Researcher: The site on this SpoVG family septation protein from an Omnitrophica bacterium is a helix mixing acidic and greasy side chains, flanked by polar loops. How does a nanobody satisfy the charges while covering the grease?

Target: MMKENNGLEVLKIHRLNGESNLKAFADVAFAGMFLVKGLKVVEGKNGLFVGMPGRVDKEGKWHNIAYPLTKEFKALLTDIVLSAYESE

Starting nanobody: QVQLQESGGGLVQAGGSLRLSCAASGSTSNINGMGWYRQAPGKQRELVAHSLRTGITYYADSVKGRFTISRDNAKNTVYLQMNSLKPEDTAVYYCNARPIYSDGGTKTYWGQGTQVTVSS

Modeller: All structures and outcomes here are computed, so real binding may differ. Numbering is sequential along each chain, with no antibody scheme.

Researcher: The first trial changes binder Tyr59, which grazes target Met2, to Trp. What is the expected outcome?

Modeller: Binding is likely improved, making this the best design so far. Trp59 rests against target Lys3 and Glu4, probably because its larger ring offers more surface.

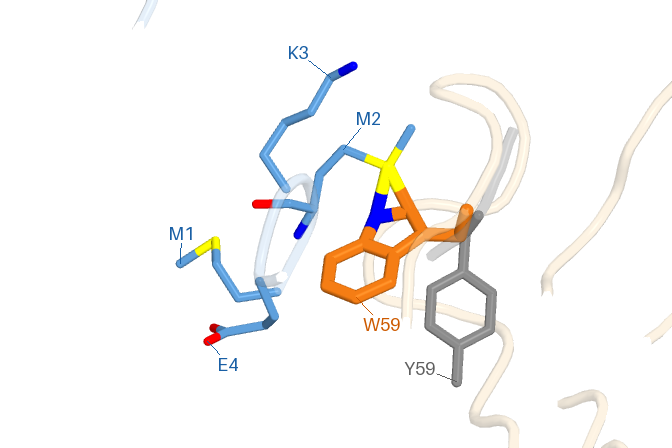
Tyr59 to Trp beside target Met2, Lys3 and Glu4, with the old side chain gray, the new orange and the target blue. Only one of the repeated predictions is pictured each time, with dashes for its possible hydrogen bonds; the text follows the consensus of the predictions, so the two can differ.

Researcher: Next come Trp59 to Met, Arg98 to Lys and Thr106 to Ser. In CDR3, Arg98 forms salt bridges with target Asp79 and Glu86, and Thr106 pairs backbones with target Asn46 and Leu48. Your verdict?

Modeller: Strongly unfavourable in the prediction, with no reliable placement of the binder. Lysine may not span both acids as arginine does, but the edits cannot be separated.

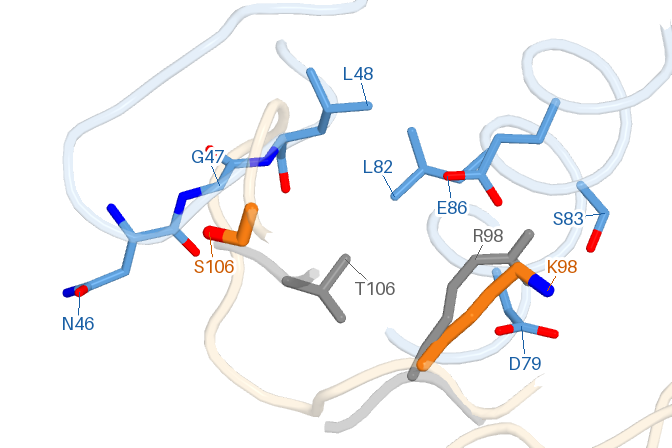
Arg98 to Lys and Thr106 to Ser, overlaid on the earlier pose, near target Asn46, Leu48, Asp79 and Glu86.

Researcher: Take Gly33 to Ala, Pro99 to Val and Thr106 to His. Gly33 skims target Asp79, Pro99 has no lasting contact, and Thr106 has its backbone pairing. Is that bad news?

Modeller: No, predicted binding improves, and all three edits join Trp59 in the best design so far. His106 keeps the pairing with target Leu48 and leans on Thr78 and Leu82. Ala33 and Val99 add no contacts, so the histidine plausibly helps, though it is not isolated.

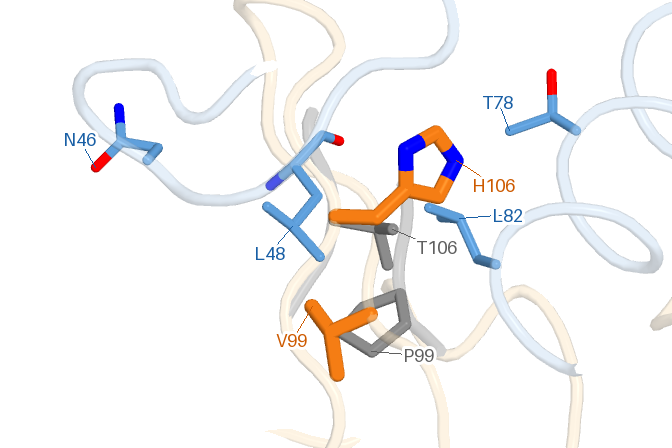
Thr106 to His and Pro99 to Val, with target Leu48, Thr78 and Leu82.

Researcher: Now Trp59 to Tyr, Tyr101 to Phe and His106 to Thr. Trp59's backbone currently bonds to target Asn5, Tyr101 lies against target Asn46, and His106 reaches the helix. Is binding better?

Modeller: No, it is predicted to be worse. Tyr59 loses the Asn5 bond, Phe101 only brushes Asn46, and Thr106 misses target Thr78. These small losses may add up.

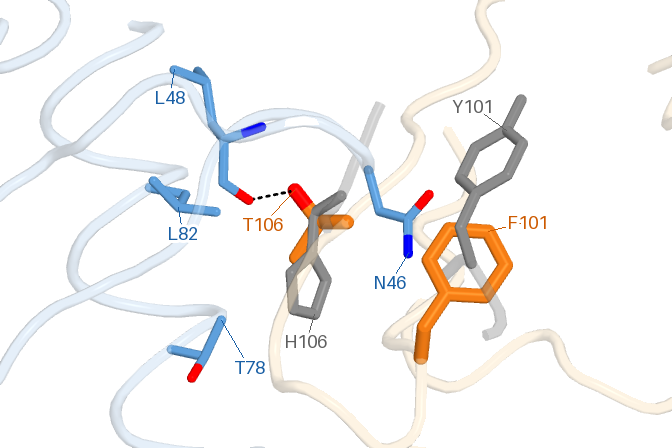
His106 to Thr and Tyr101 to Phe, with target Asn46, Thr78 and Leu82.

Researcher: Besides bridging the acids, Arg98 bonds to target Ser83 and lies on Leu82. Were the binder to carry Arg98 to Val alone, how would it fare?

Modeller: Likely far worse, with no dependable pose. Valine is short and uncharged, so it presumably leaves both carboxylates without their shared partner.

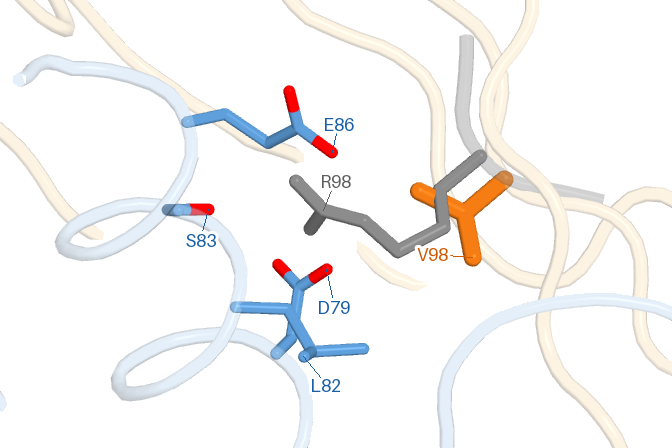
Arg98 to Val, with target Asp79, Leu82, Ser83 and Glu86.

Researcher: What is expected of Ala33 to Lys, Thr57 to Gln and Trp59 to Gln? Ala33 skims target Asp79, while the backbones of the other two bond to target Asn6 and Asn5.

Modeller: Binding is likely severely impaired, and no clear complex emerges. Lysine might crowd the groups already around Asp79, but the cause is unresolved.

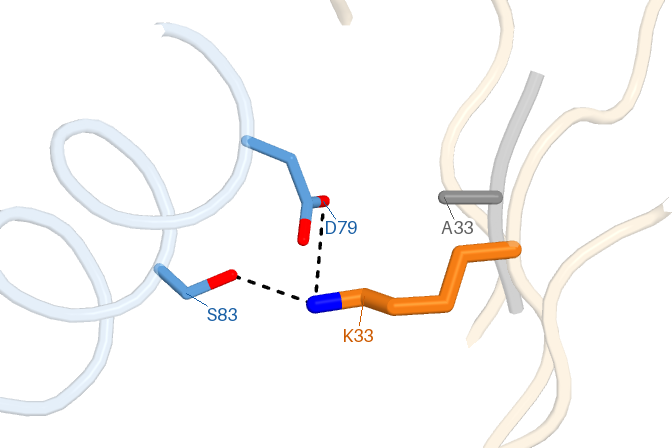
Ala33 to Lys, with target Asp79 and Ser83.

Researcher: Tyr101 and Asp103 contact target Asn46, and Thr108 hydrogen-bonds to target Glu86. What verdict for Tyr101 to Pro, Asp103 to Gly and Thr108 to Gln?

Modeller: Very unfavourable; predicted binding falls sharply. Pro101 and Gln108 keep their partners, but Gly103 loses the hydrogen bond to Asn46, and binder Arg98 loses its bridge to Glu86. Proline and glycine may reshape CDR3.

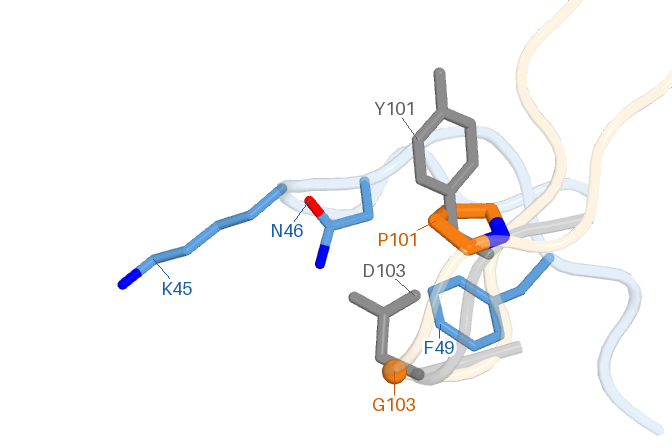
Asp103 to Gly and Tyr101 to Pro, with target Lys45, Asn46 and Phe49.

Researcher: Tyr58 in CDR2 covers target Leu76 and Ile80 and hydrogen-bonds to Asp79 and Ser83. Is Tyr58 to Lys bad news, together with Tyr101 to Trp by target Asn46 and Thr108 to Ile by Glu86?

Modeller: Yes, very bad news in the prediction, which finds no convincing pose. Lysine lacks the flat ring and isoleucine lacks a hydroxyl for Glu86; either could matter.

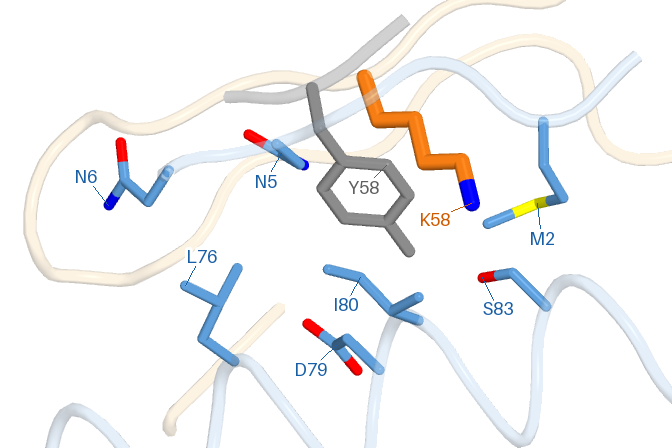
Tyr58 to Lys, with target Leu76, Asp79, Ile80 and Ser83.

Researcher: Is binding better after Arg98 to His, Gly104 to Asn and Lys107 to Arg? Arg98 spans the acids, Gly104 brushes target Leu48 and Phe49, and Lys107 meets target Asn46 and Gly47.

Modeller: No, it is predicted to be much worse. Asn104 adds little, and Arg107 bonds to target Lys45's backbone. His98 hydrogen-bonds to both acids without salt bridges, suggesting that a mostly neutral ring cannot replace arginine, though the other edits may contribute.

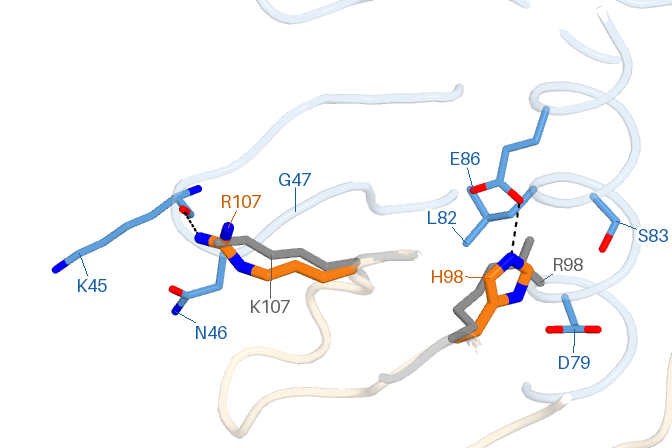
Arg98 to His and Lys107 to Arg, with target Lys45, Asn46, Asp79 and Glu86.

Researcher: Ala33 skims target Asp79, and His50 and Tyr58 hydrogen-bond to it. How would Ala33 to Arg, His50 to Lys and Tyr58 to His fare?

Modeller: Likely far worse. Arg33 and Lys50 both form salt bridges with Asp79, but His58 leaves the helix and binder Tyr37 loses target Ser83. Extra charge pairs apparently fail to repay the lost packing.

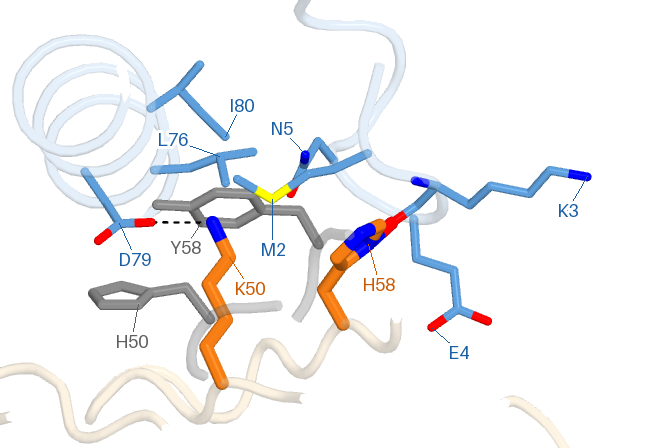
Tyr58 to His and His50 to Lys, with target Leu76, Asp79 and Ile80.

Researcher: What is expected of Tyr58 to Ser alone, replacing the ring over target Leu76 and Ile80?

Modeller: Binding is likely impaired. Ser58 just grazes target Asn5, Asp79 and Ile80. Its hydroxyl probably sits too close to the backbone to make tyrosine's bonds.

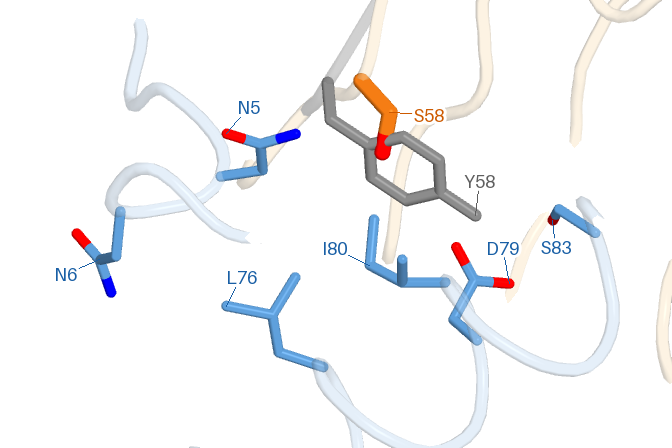
Tyr58 to Ser, with target Asn5, Asp79, Ile80 and Ser83.

Researcher: And your verdict on Tyr58 to Leu, at that same patch?

Modeller: Unfavourable; predicted binding goes down. Leu58 still covers target Leu76 and Ile80 but makes no hydrogen bonds to Asp79 or Ser83. Alongside serine, this suggests the position needs both bulk and a far-reaching hydroxyl.

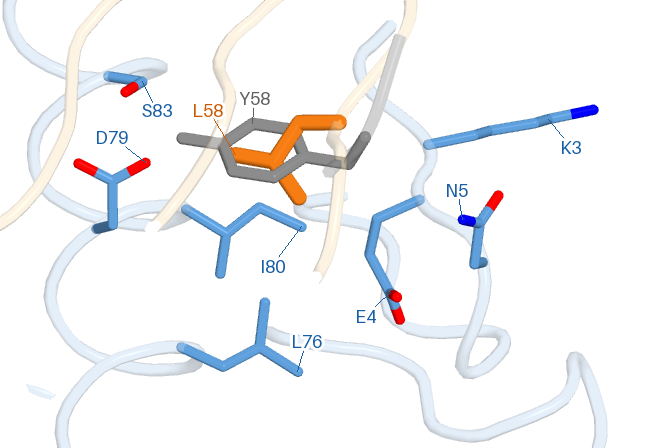
Tyr58 to Leu, with target Leu76, Asp79, Ile80 and Ser83.

Researcher: His106 pairs with target Leu48 and rests on Thr78 and Leu82. Is His106 to Gly bad news?

Modeller: Yes, predicted binding drops steeply. The backbone pairing survives, but the helix contacts vanish, as do CDR2's bonds to target Asn5 and Asn6. The side chain likely steadies the pose through packing, and glycine may also loosen the loop.

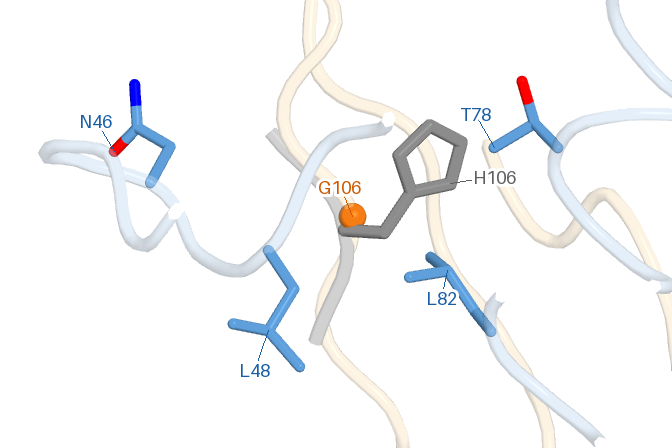
His106 to Gly, with target Leu48, Thr78 and Leu82.

Researcher: His50 and Asp103 hydrogen-bond to target Asp79 and Asn46 respectively, and Ile56 touches target Glu72 and Leu76. Is binding better after His50 to Leu, Ile56 to Leu and Asp103 to Ile?

Modeller: No, it is modelled as much worse, without a trustworthy pose. Two hydrogen-bonding side chains become hydrocarbons, possibly stranding their polar partners.

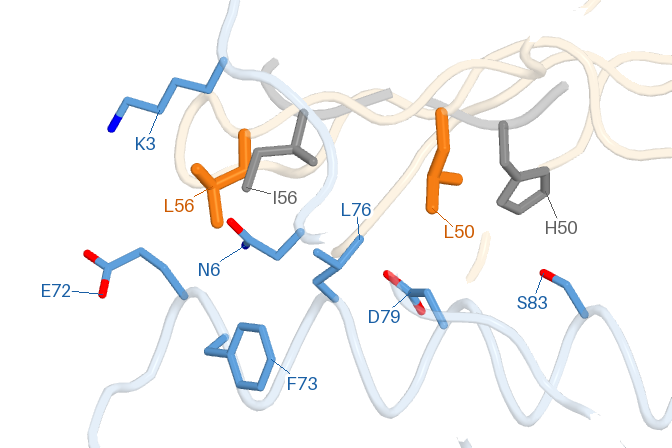
Ile56 to Leu and His50 to Leu, with target Glu72, Leu76 and Asp79.

Researcher: Leu52 sits on target Ala75, Leu76 and Asp79, Thr54 grazes target Glu72, and Arg98 bridges the acids. How would Leu52 to Asn, Thr54 to Phe and Arg98 to Gln fare?

Modeller: Likely far worse, with no settled placement. Glutamine cannot form salt bridges, which fits the other Arg98 replacements, although losing leucine's greasy surface could also hurt.

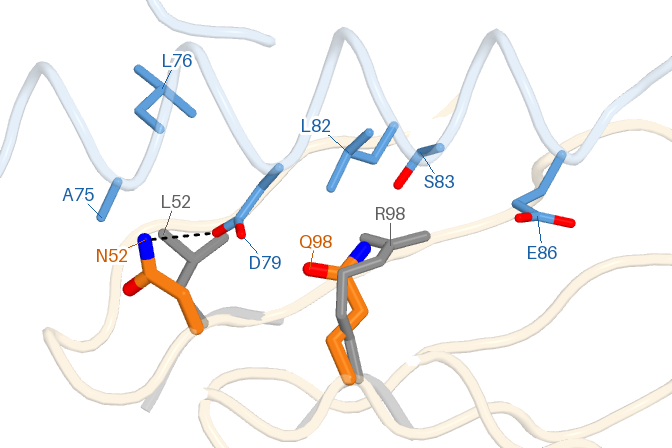
Arg98 to Gln and Leu52 to Asn, with target Ala75, Leu76, Asp79 and Glu86.

Researcher: What is expected of Leu52 to Lys on that helix patch, with Tyr101 to Asn by target Asn46 and Thr108 to Asn by target Glu86?

Modeller: Binding is likely impaired. Both asparagines hydrogen-bond to those partners, but Lys52 touches only target Asp79, and binder Ile56 loses target Leu76. Uncovering the nonpolar patch is a plausible cause.

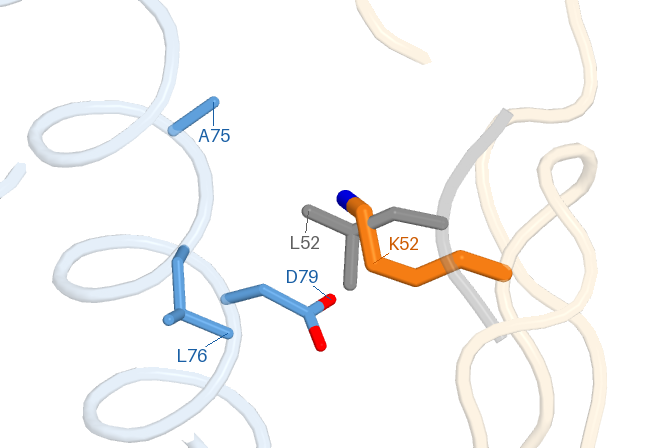
Leu52 to Lys, with target Ala75, Leu76 and Asp79.

Researcher: Which design is best overall?

Modeller: The one carrying Gly33 to Ala, Tyr59 to Trp, Pro99 to Val and Thr106 to His. It is predicted to bind far better than the start, with moderate confidence in the interface.

Final nanobody: QVQLQESGGGLVQAGGSLRLSCAASGSTSNINAMGWYRQAPGKQRELVAHSLRTGITYWADSVKGRFTISRDNAKNTVYLQMNSLKPEDTAVYYCNARVIYSDGGHKTYWGQGTQVTVSS

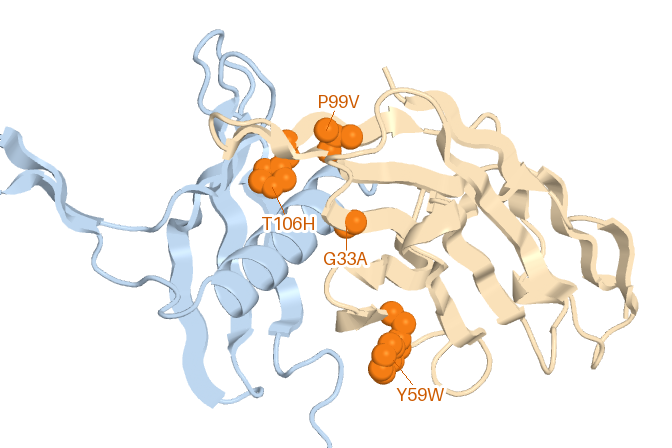
The final complex, with the target pale blue, the binder pale orange and side chains differing from the start as orange spheres.

Researcher: So what does this target want from a binder?

Modeller: The predictions favour arginine at binder position 98, spanning target Asp79 and Glu86; tyrosine at 58, covering target Leu76 and Ile80 while bonding to Asp79 and Ser83; and histidine at 106, packing on target Thr78 and Leu82. Tryptophan at 59 suits the target's N-terminal stretch. Evidence from combined edits more tentatively supports a nonpolar residue at 52 and hydrogen-bonding side chains at 50 and 103. The predictions argue against replacing Arg98 or Tyr58, stripping the side chain from 106, or adding positive charge near Asp79 at the expense of packing.